The target is a bacterial DNA-binding protein.

Target sequence: MSPESNNLIPGSPKEWLVRAKSNLALARAEKPKEVFWEDMCYNAQQAAEKALKAVLQHFQITFRFIHDLEELIDTLEKSGITFPSDLKQAAVLTQYAIETRYPGHFEEITEADYRQALEIANRLVEWAEDVISAHNRNQELK

Starting minibinder: DIFALIRRAARGEELSDEERRYVVRNIFELRQLIRYLLEEAGEDSPAGRFYKYLDEVTEEAKRRLLEYYESQ

Computed backbone of the complex, before any changes:
């Protein structure tokens, strides 16, 4: 089955969201024994990052190509988009874009860390879909 | 002491790989707490001025640490 990305405009809000869902699907999958929890958390971080970028792109807000979710959220809020306060904890996922490049045995990412990261990423992707869909409906009514 | 490491990072001082990982592991949640406390206290209170200082120092430490990892 061909990935939906084959029909996407590069850099479009739809492409960002399709790729966010791809990372979310990887984060949600049953973990093979060879995979570390930080690898799963990395996919959760990528899903959240791409969901934020989908919204930023949809509203034509300039943003840096970064992994810092706190900065992306700040950019959204400074632009006047209401961001759910209970999802601001997504900024914590930024660590997973860093730590997977430099693994160590002194600080272990746990299954509990993963489940929190997955829940945040899932809610953020859902929020991004809802925001974009609601805005599109409002534009059609005009 | 994590705040000692954060102050060193914010000043651009060299941290070991272990020290960097420790700060990175904790700094994002710490910043969420600081920013919450700042909002609750208000910038005009003595506590709020302290939280504003912590926000600025931790922001600079975060920025330098992320730049370090991007340069590697």
């Amino acid at each position: 089955m061909s990935p939906e990305s084959n029909n996407l405009i590069p850099g479009s809000p739809k492409e960002w969201l399709v790729r966010a869902k791809s990372n979310l699907a990887l984060a949600r999958a049953e973990k093979p024994k060879e995979v570390f929890w930080e690898d799963m958390c990395y996919n959760a971080q990528q899903a959240a990052e791409k969901a934020l970028k989908a919204v930023l792109q949809h509203f034509q807000i300039t943003f840096r190509f970064i992994h810092d979710l706190e900065e992306l959220i700040d950019t959204l809020e400074k632009s006047g988009i209401t961001f759910p306060s209970d999802l601001k904890q997504a900024a914590v996922l930024t660590q997973y874009a860093i730590e997977t490049r430099y693994p160590g045995h002194f600080e272990e990412i746990t299954e509990a860390d993963y489940r929190q990261a997955l829940e945040i990423a899932n809610r953020l992707v859902e929020w991004a879909e809802d925001v974009i869909s609601a805005h599109n409906r409002n534009q059609e009514l005009k | 002491d994590i705040f000692a490491l954060i102050r060193r990072a914010a000043r651009g001082e060299e941290l070991s790989d272990e020290e960097r990982r420790y700060v990175v592991r904790n700094i994002f949640e710490l910043r969420q707490l600081i920013r919450y406390l700042l909002e609750e206290a208000g910038e005009d209170s003595p506590a709020g001025r302290f939280y504003k200082y912590l926000d600025e120092v931790t922001e600079e430490a975060k920025r330098r640490l992320l730049e370090y990892y991007e340069s590697q």

All structures and binding outcomes described here were predicted by computation, and none was measured.

## Design 1: L54M and E59L

The first design made two replacements in the binder's third helix, L54M and E59L, where neither original residue had a steady contact with the target. The predicted effect was positive, and the pair became part of the running best.

Met54 made no lasting contact, and Leu59 only grazed the target's Glu70. Elsewhere, binder Asp17 settled against target Tyr102, while binder Gln32 gained a hydrogen bond to Glu70 and a contact with target Ala91. The benefit may have been indirect, and neither replacement can be credited alone.

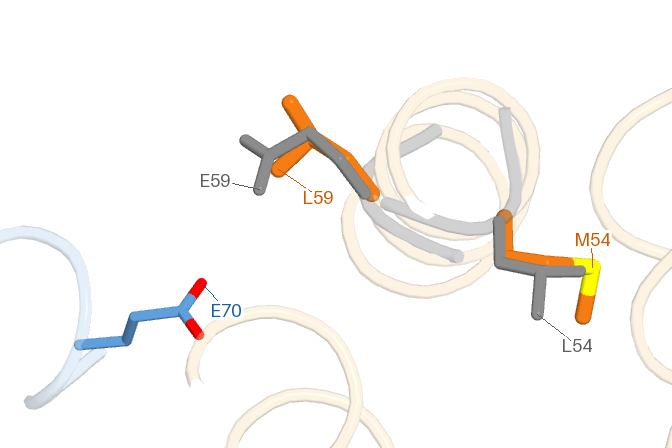
E59L and L54M, with old side chains in gray, new ones in orange and the target's Glu70 in blue. The close-ups each come from a single predicted structure, whose polar contacts are dashed; the description keeps to bonds found in a majority of the models.

## Design 2: R21N

R21N shortened a second-helix arginine that rested on the target's Thr100 and Tyr102. The modelled interaction stayed about as strong, and the running best kept its arginine. Asn21 touched target Phe106 instead, so the new loop contact may have made up for the old ones.

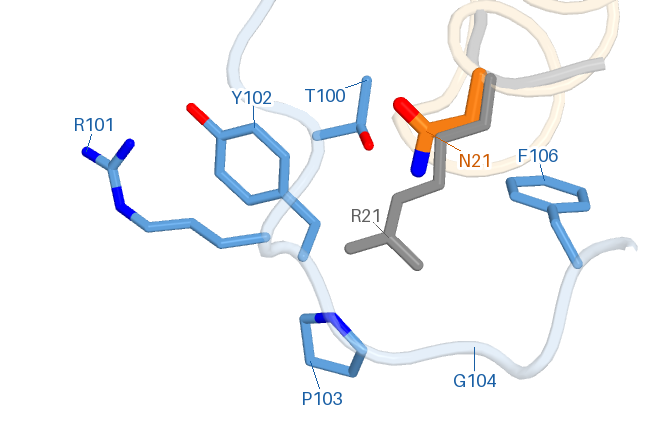
R21N beside the target loop carrying Thr100, Tyr102 and Phe106.

## Design 3: D17E and E18D

D17E and E18D swapped neighbouring acids in the second helix, where Asp17 touched target Tyr102 and Glu18 had no regular partner. The swap was expected neither to help nor to hurt, and was set aside. Glu17 still reached Tyr102, Asp18 stayed free, and binder Arg25 picked up a contact with target Glu107. With both charges preserved, the target probably met much the same surface.

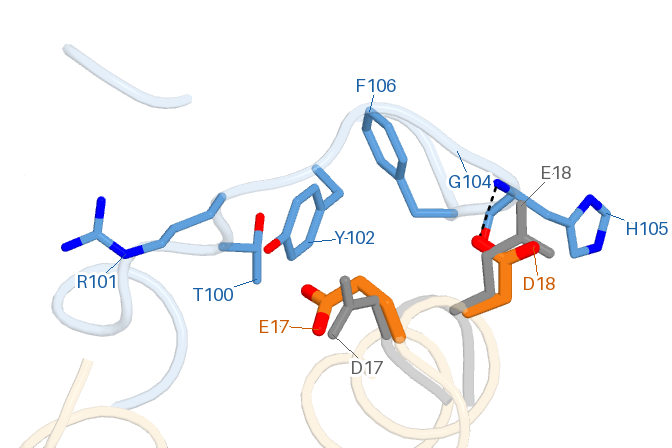
D17E and E18D with target residues including Tyr102 and His105.

## Design 4: F28E and R35N

F28E and R35N both altered the second helix. Phe28 had nestled among the target's Val92, Thr94, Gln95 and Ile98, while Arg35 formed salt bridges with its Glu70 and Asp74. The predicted effect was strongly negative, and both replacements were dropped.

This binder could not be placed reliably on the target. Putting a charge into a largely nonpolar site and giving up salt bridges could each be costly, but their shares cannot be separated.

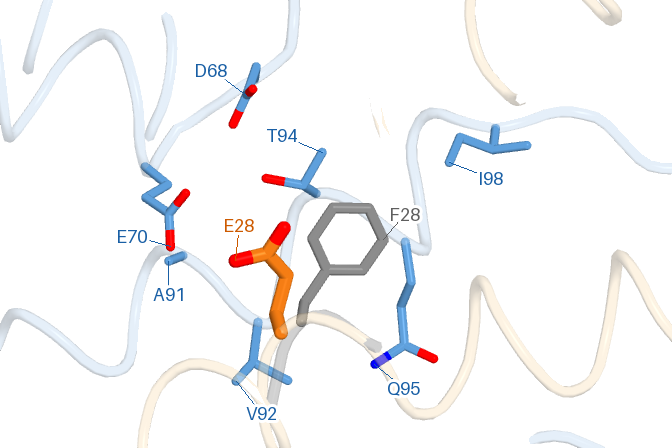
F28E laid onto the earlier pose, near target Val92, Thr94, Gln95 and Ile98.

## Design 5: E18L and K62Y

E18L changed a second-helix residue with no steady target contact, and K62Y replaced a third-helix lysine that formed salt bridges with target Asp68 and Glu70. The modelled interaction got much weaker, leaving the running best unchanged. No dependable arrangement of the complex emerged. Losing the lysine's charge pairing seems the likelier cause, although E18L may have contributed.

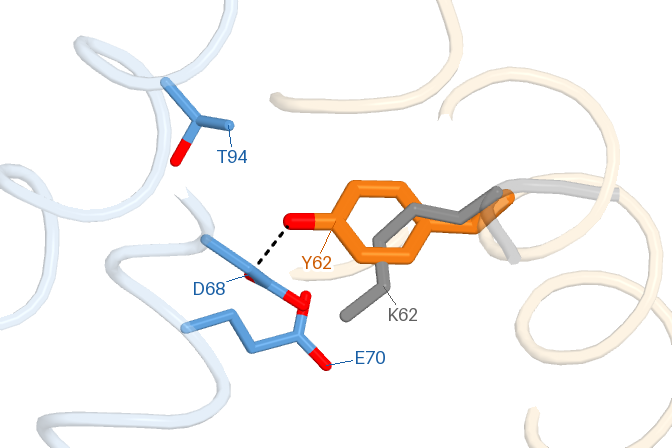
K62Y with the target's Asp68, Glu70 and Thr94.

## Design 6: L66I

In the third helix, L66I replaced a leucine lying against target Asp68 and Ile98. The predicted effect was neutral, so leucine stayed. Ile66 kept the Asp68 contact but no longer reached Ile98, and binder Asp17 let go of target Tyr102. A similarly sized hydrophobic side chain was apparently enough here.

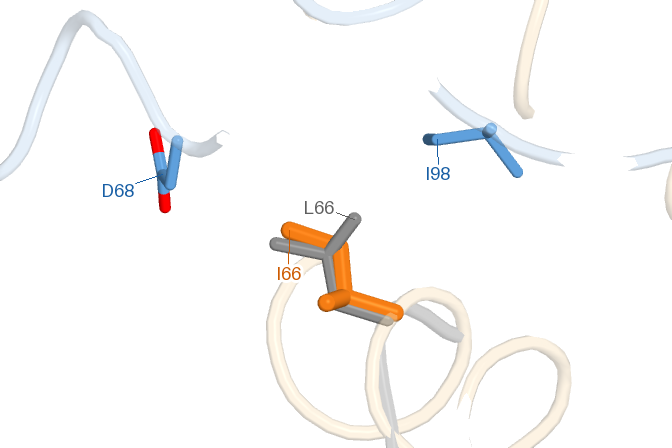
L66I next to target Asp68 and Ile98.

## Design 7: K62S

K62S changed only the third-helix lysine that paired with the target's Asp68 and Glu70. It was expected to hurt badly and was not kept.

Ser62 made no stable contact with the target. New contacts from binder Glu29 to target Val92 and from binder Gln72 to target Arg101 did not compensate. A short, neutral serine cannot form salt bridges, which suggests that lysine's reach and charge mattered at this acidic patch.

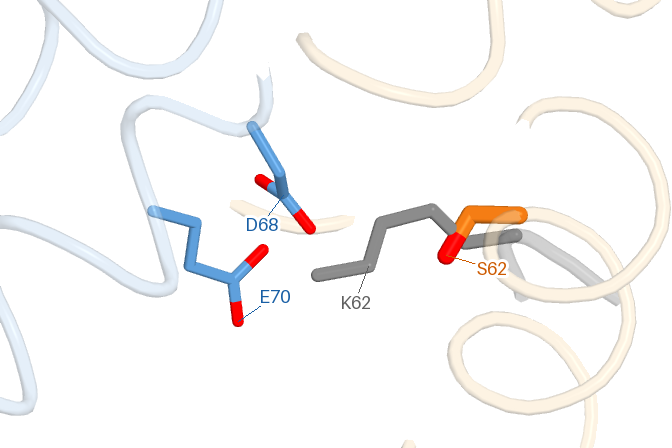
K62S with target Asp68 and Glu70.

## Design 8: R35K

R35K put lysine in place of the second-helix arginine that bridged to target Glu70 and Asp74. Modelled binding hardly changed, and the running best stood. Lys35 held both salt bridges, though it no longer packed against Glu70. Binder Gln32 lost its hydrogen bond to Glu70, and binder Arg25 gained a contact with target Ile109. Positive charge seemed to matter more than which residue supplied it.

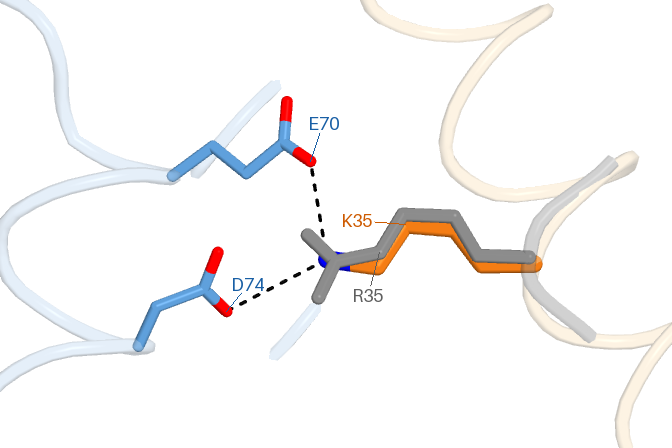
R35K with the target's Glu70 and Asp74.

## Design 9: F28L

F28L exchanged the second-helix ring that sat among target Val92, Thr94, Gln95 and Ile98 for a smaller hydrophobic side chain. The modelled interaction became far weaker, so phenylalanine remained.

Leu28 lost Ile98 while keeping the other partners. Binder Val24 and Arg25 both lost their hold on target Gln95, and binder Asp17 left target Tyr102, although binder Leu66 and Tyr69 gained contacts with Thr94 and Tyr102, respectively. Leucine probably underfilled the site, unsettling the contacts around it.

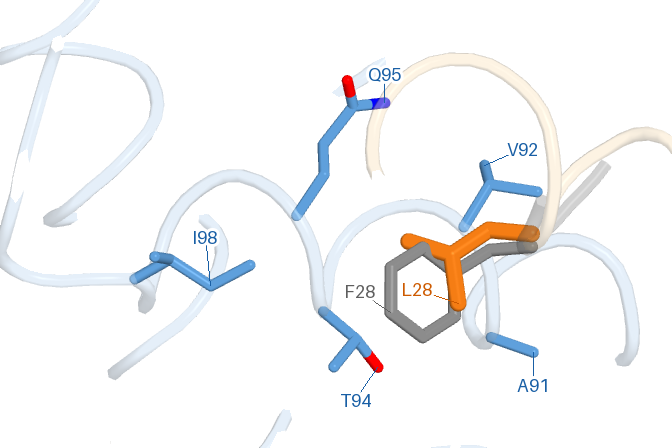
F28L among target Ala91, Val92, Thr94, Gln95 and Ile98.

## Design 10: F28H

F28H offered a different ring to the same target patch, from Val92 to Ile98, that Phe28 covered. The predicted effect was sharply negative, and the replacement was discarded. The binder's position was too uncertain to assign contacts. Histidine is smaller and more polar than phenylalanine, so, taken with the leucine result, the site appeared to need both bulk and hydrophobicity.

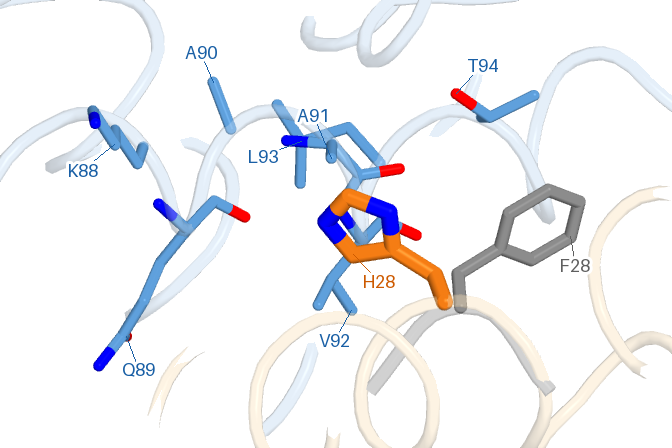
F28H laid onto the earlier pose, with target residues Lys88 through Thr94.

## Design 11: E29A

E29A trimmed a second-helix glutamate that only brushed the target's Val92. This was expected to help, and the design became the running best. Ala29 touched Val92 just as lightly, and binder Asp17 lost its contact with target Tyr102, so the contacts do not explain the gain. Alanine may have stabilized the helix or removed an awkward charge beside a nonpolar surface.

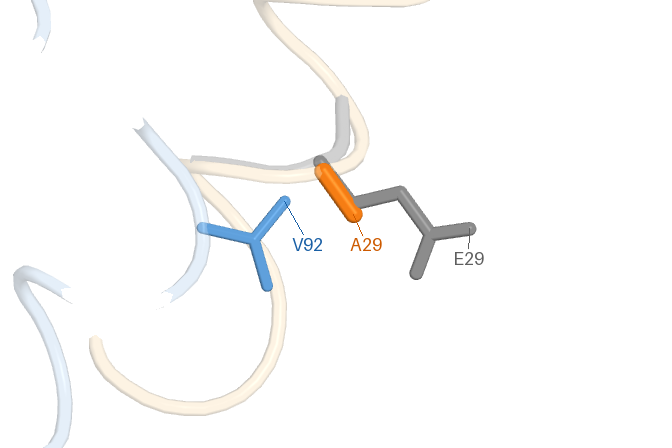
E29A beside target Val92.

## Design 12: L66K and Y68G

L66K and Y68G came together in the third helix, where Leu66 leaned on target Asp68 and Ile98 and binder Tyr68 had no consistent target contact. The pair was expected to hurt considerably, and neither was carried forward.

Lys66 formed a salt bridge with target Asp68, but lost Ile98 and sat near the like-charged target Arg64. Gly68 made no steady contact, and binder Arg21 came away from target His105. Charge repulsion, lost packing and glycine's tendency to loosen helices are all possible causes.

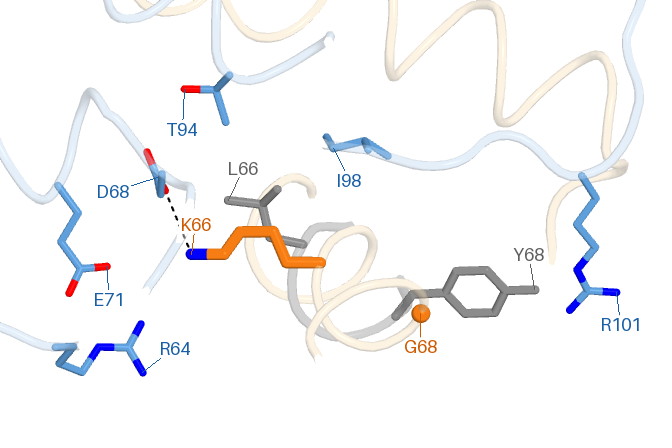
L66K and Y68G with target residues including Arg64, Asp68 and Ile98.

## Design 13: R25Q and K62R

R25Q replaced a second-helix arginine that hydrogen-bonded to target Gln95 and formed a salt bridge with target Asp113. Alongside it, K62R changed the third-helix lysine paired with target Asp68 and Glu70. Together they made the modelled interaction much weaker and were dropped.

The prediction gave no trustworthy placement for the binder. Because position 62 stayed positive, losing the Asp113 bridge is a plausible explanation, but arginine may also have fitted poorly where lysine had been.

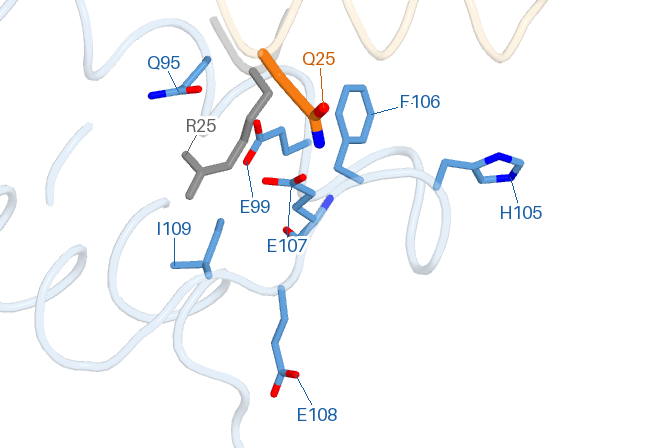
R25Q with target residues including Gln95, Glu107, Glu108 and Ile109.

## Design 14: Q32V

Q32V replaced the second-helix glutamine that hydrogen-bonded to target Glu70 and touched target Ala91. The modelled interaction got stronger, and valine joined the running best. Val32 gave up both contacts and rested against target Gln89. A compact nonpolar side chain may have suited this spot, and the hydrogen bond was perhaps dispensable because Glu70 already had charged partners.

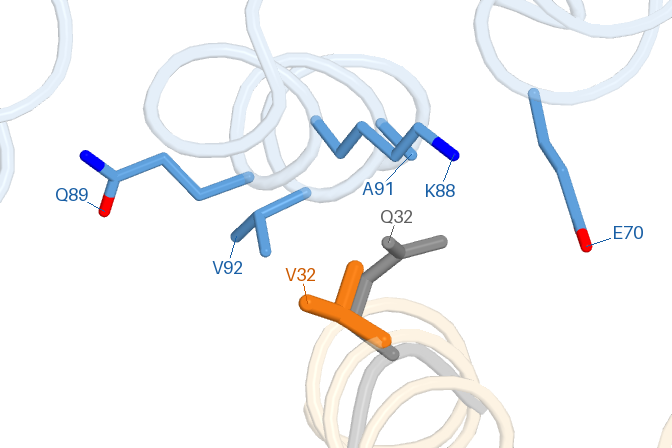
Q32V with target residues including Glu70, Gln89 and Ala91.

## Design 15: Y22F

Y22F removed the hydroxyl from a second-helix tyrosine that had no persistent target contact. The predicted effect was negligible, and tyrosine was retained. Phe22 did not engage the target either, which probably explains why the hydroxyl mattered so little.

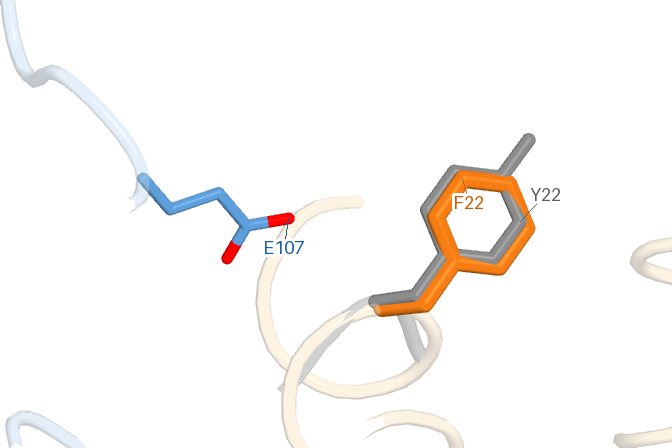
Y22F with the target's Glu107.

## Design 16: S16T

S16T added a methyl group in the loop before the second helix, where Ser16 had no steady partner on the target. The modelled interaction was essentially unchanged, so the running best kept serine. Thr16 also stayed clear of the interface, consistent with a conservative replacement having little to disturb.

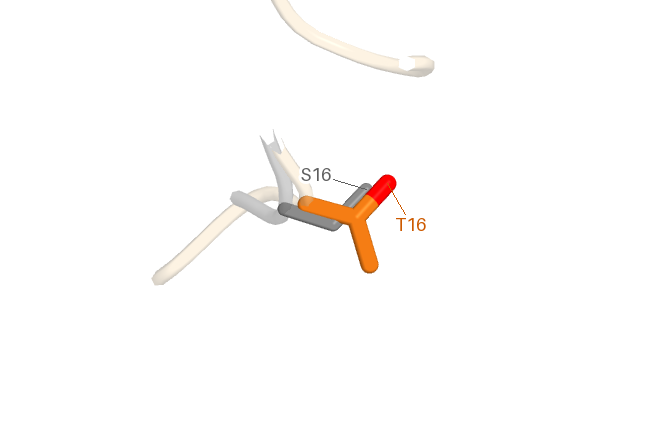
S16T, with no target residue close enough to be drawn.

## Design 17: Y69P

Late in the third helix, Y69P replaced a tyrosine lying across target Ile98 and Thr100. The predicted effect was negative, and the replacement was not adopted. Pro69 had no lasting target contact. The loss of the ring's packing probably contributed, and proline, which lacks a backbone amide hydrogen, may also have frayed the helix.

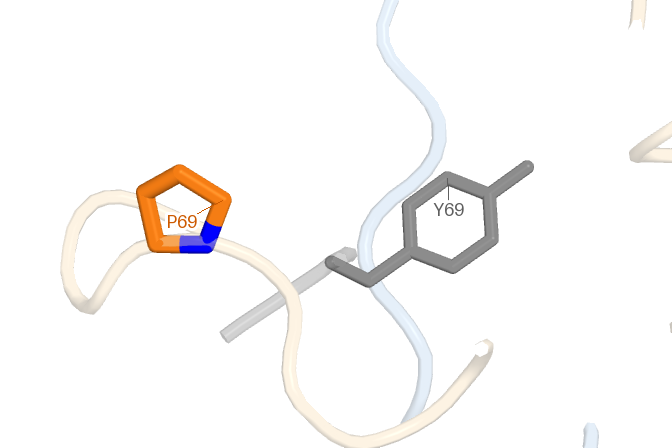
Y69P, with the old binder laid onto the new pose and no target residue near enough to show.

## What this target wants from a binder

The overall best was design 14, carrying E29A, Q32V, L54M and E59L. Its predicted interaction was far stronger than that of the starting binder, and its interface was modelled with confidence.

Final minibinder: DIFALIRRAARGEELSDEERRYVVRNIFALRVLIRYLLEEAGEDSPAGRFYKYMDEVTLEAKRRLLEYYESQ

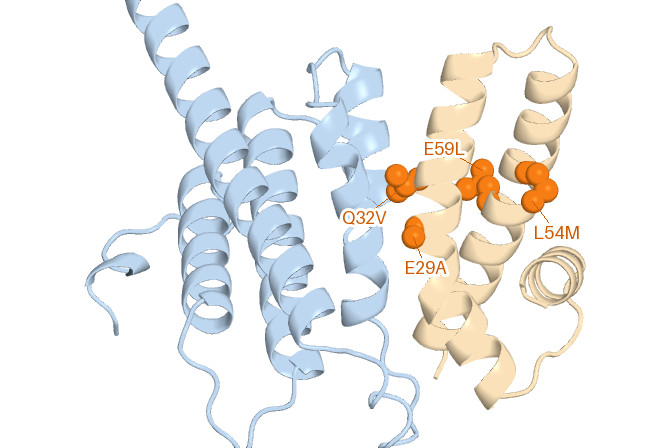
The final complex, with the target in pale blue, the binder in pale orange and the side chains changed by E29A, Q32V, L54M and E59L as orange spheres.

The predictions favor a large, nonpolar ring at binder position 28, set against the target's Val92, Thr94, Gln95 and Ile98. Binder Val24, Leu66 and Tyr69 extended that packing around Ile98, and isoleucine was tolerated at 66.

They also favor positive side chains facing the target's acids. Binder Lys62 paired with Asp68 and Glu70, Arg31 with Glu70, and Arg35 with Glu70 and Asp74, a job lysine did about equally well. Binder Arg25 engaged target Asp113 and Gln95, though it was never replaced alone. At the edges, the models preferred small nonpolar residues at binder positions 29 and 32, and tolerated the changes tried at 17 and 21, beside the target's Tyr102 loop.

The predictions argue against a smaller or more polar residue at binder position 28, an uncharged one at 62 and proline at 69. Less certainly, since these came in pairs, they also discourage losing the charge at 25 or 35 and combining lysine at 66 with glycine at 68.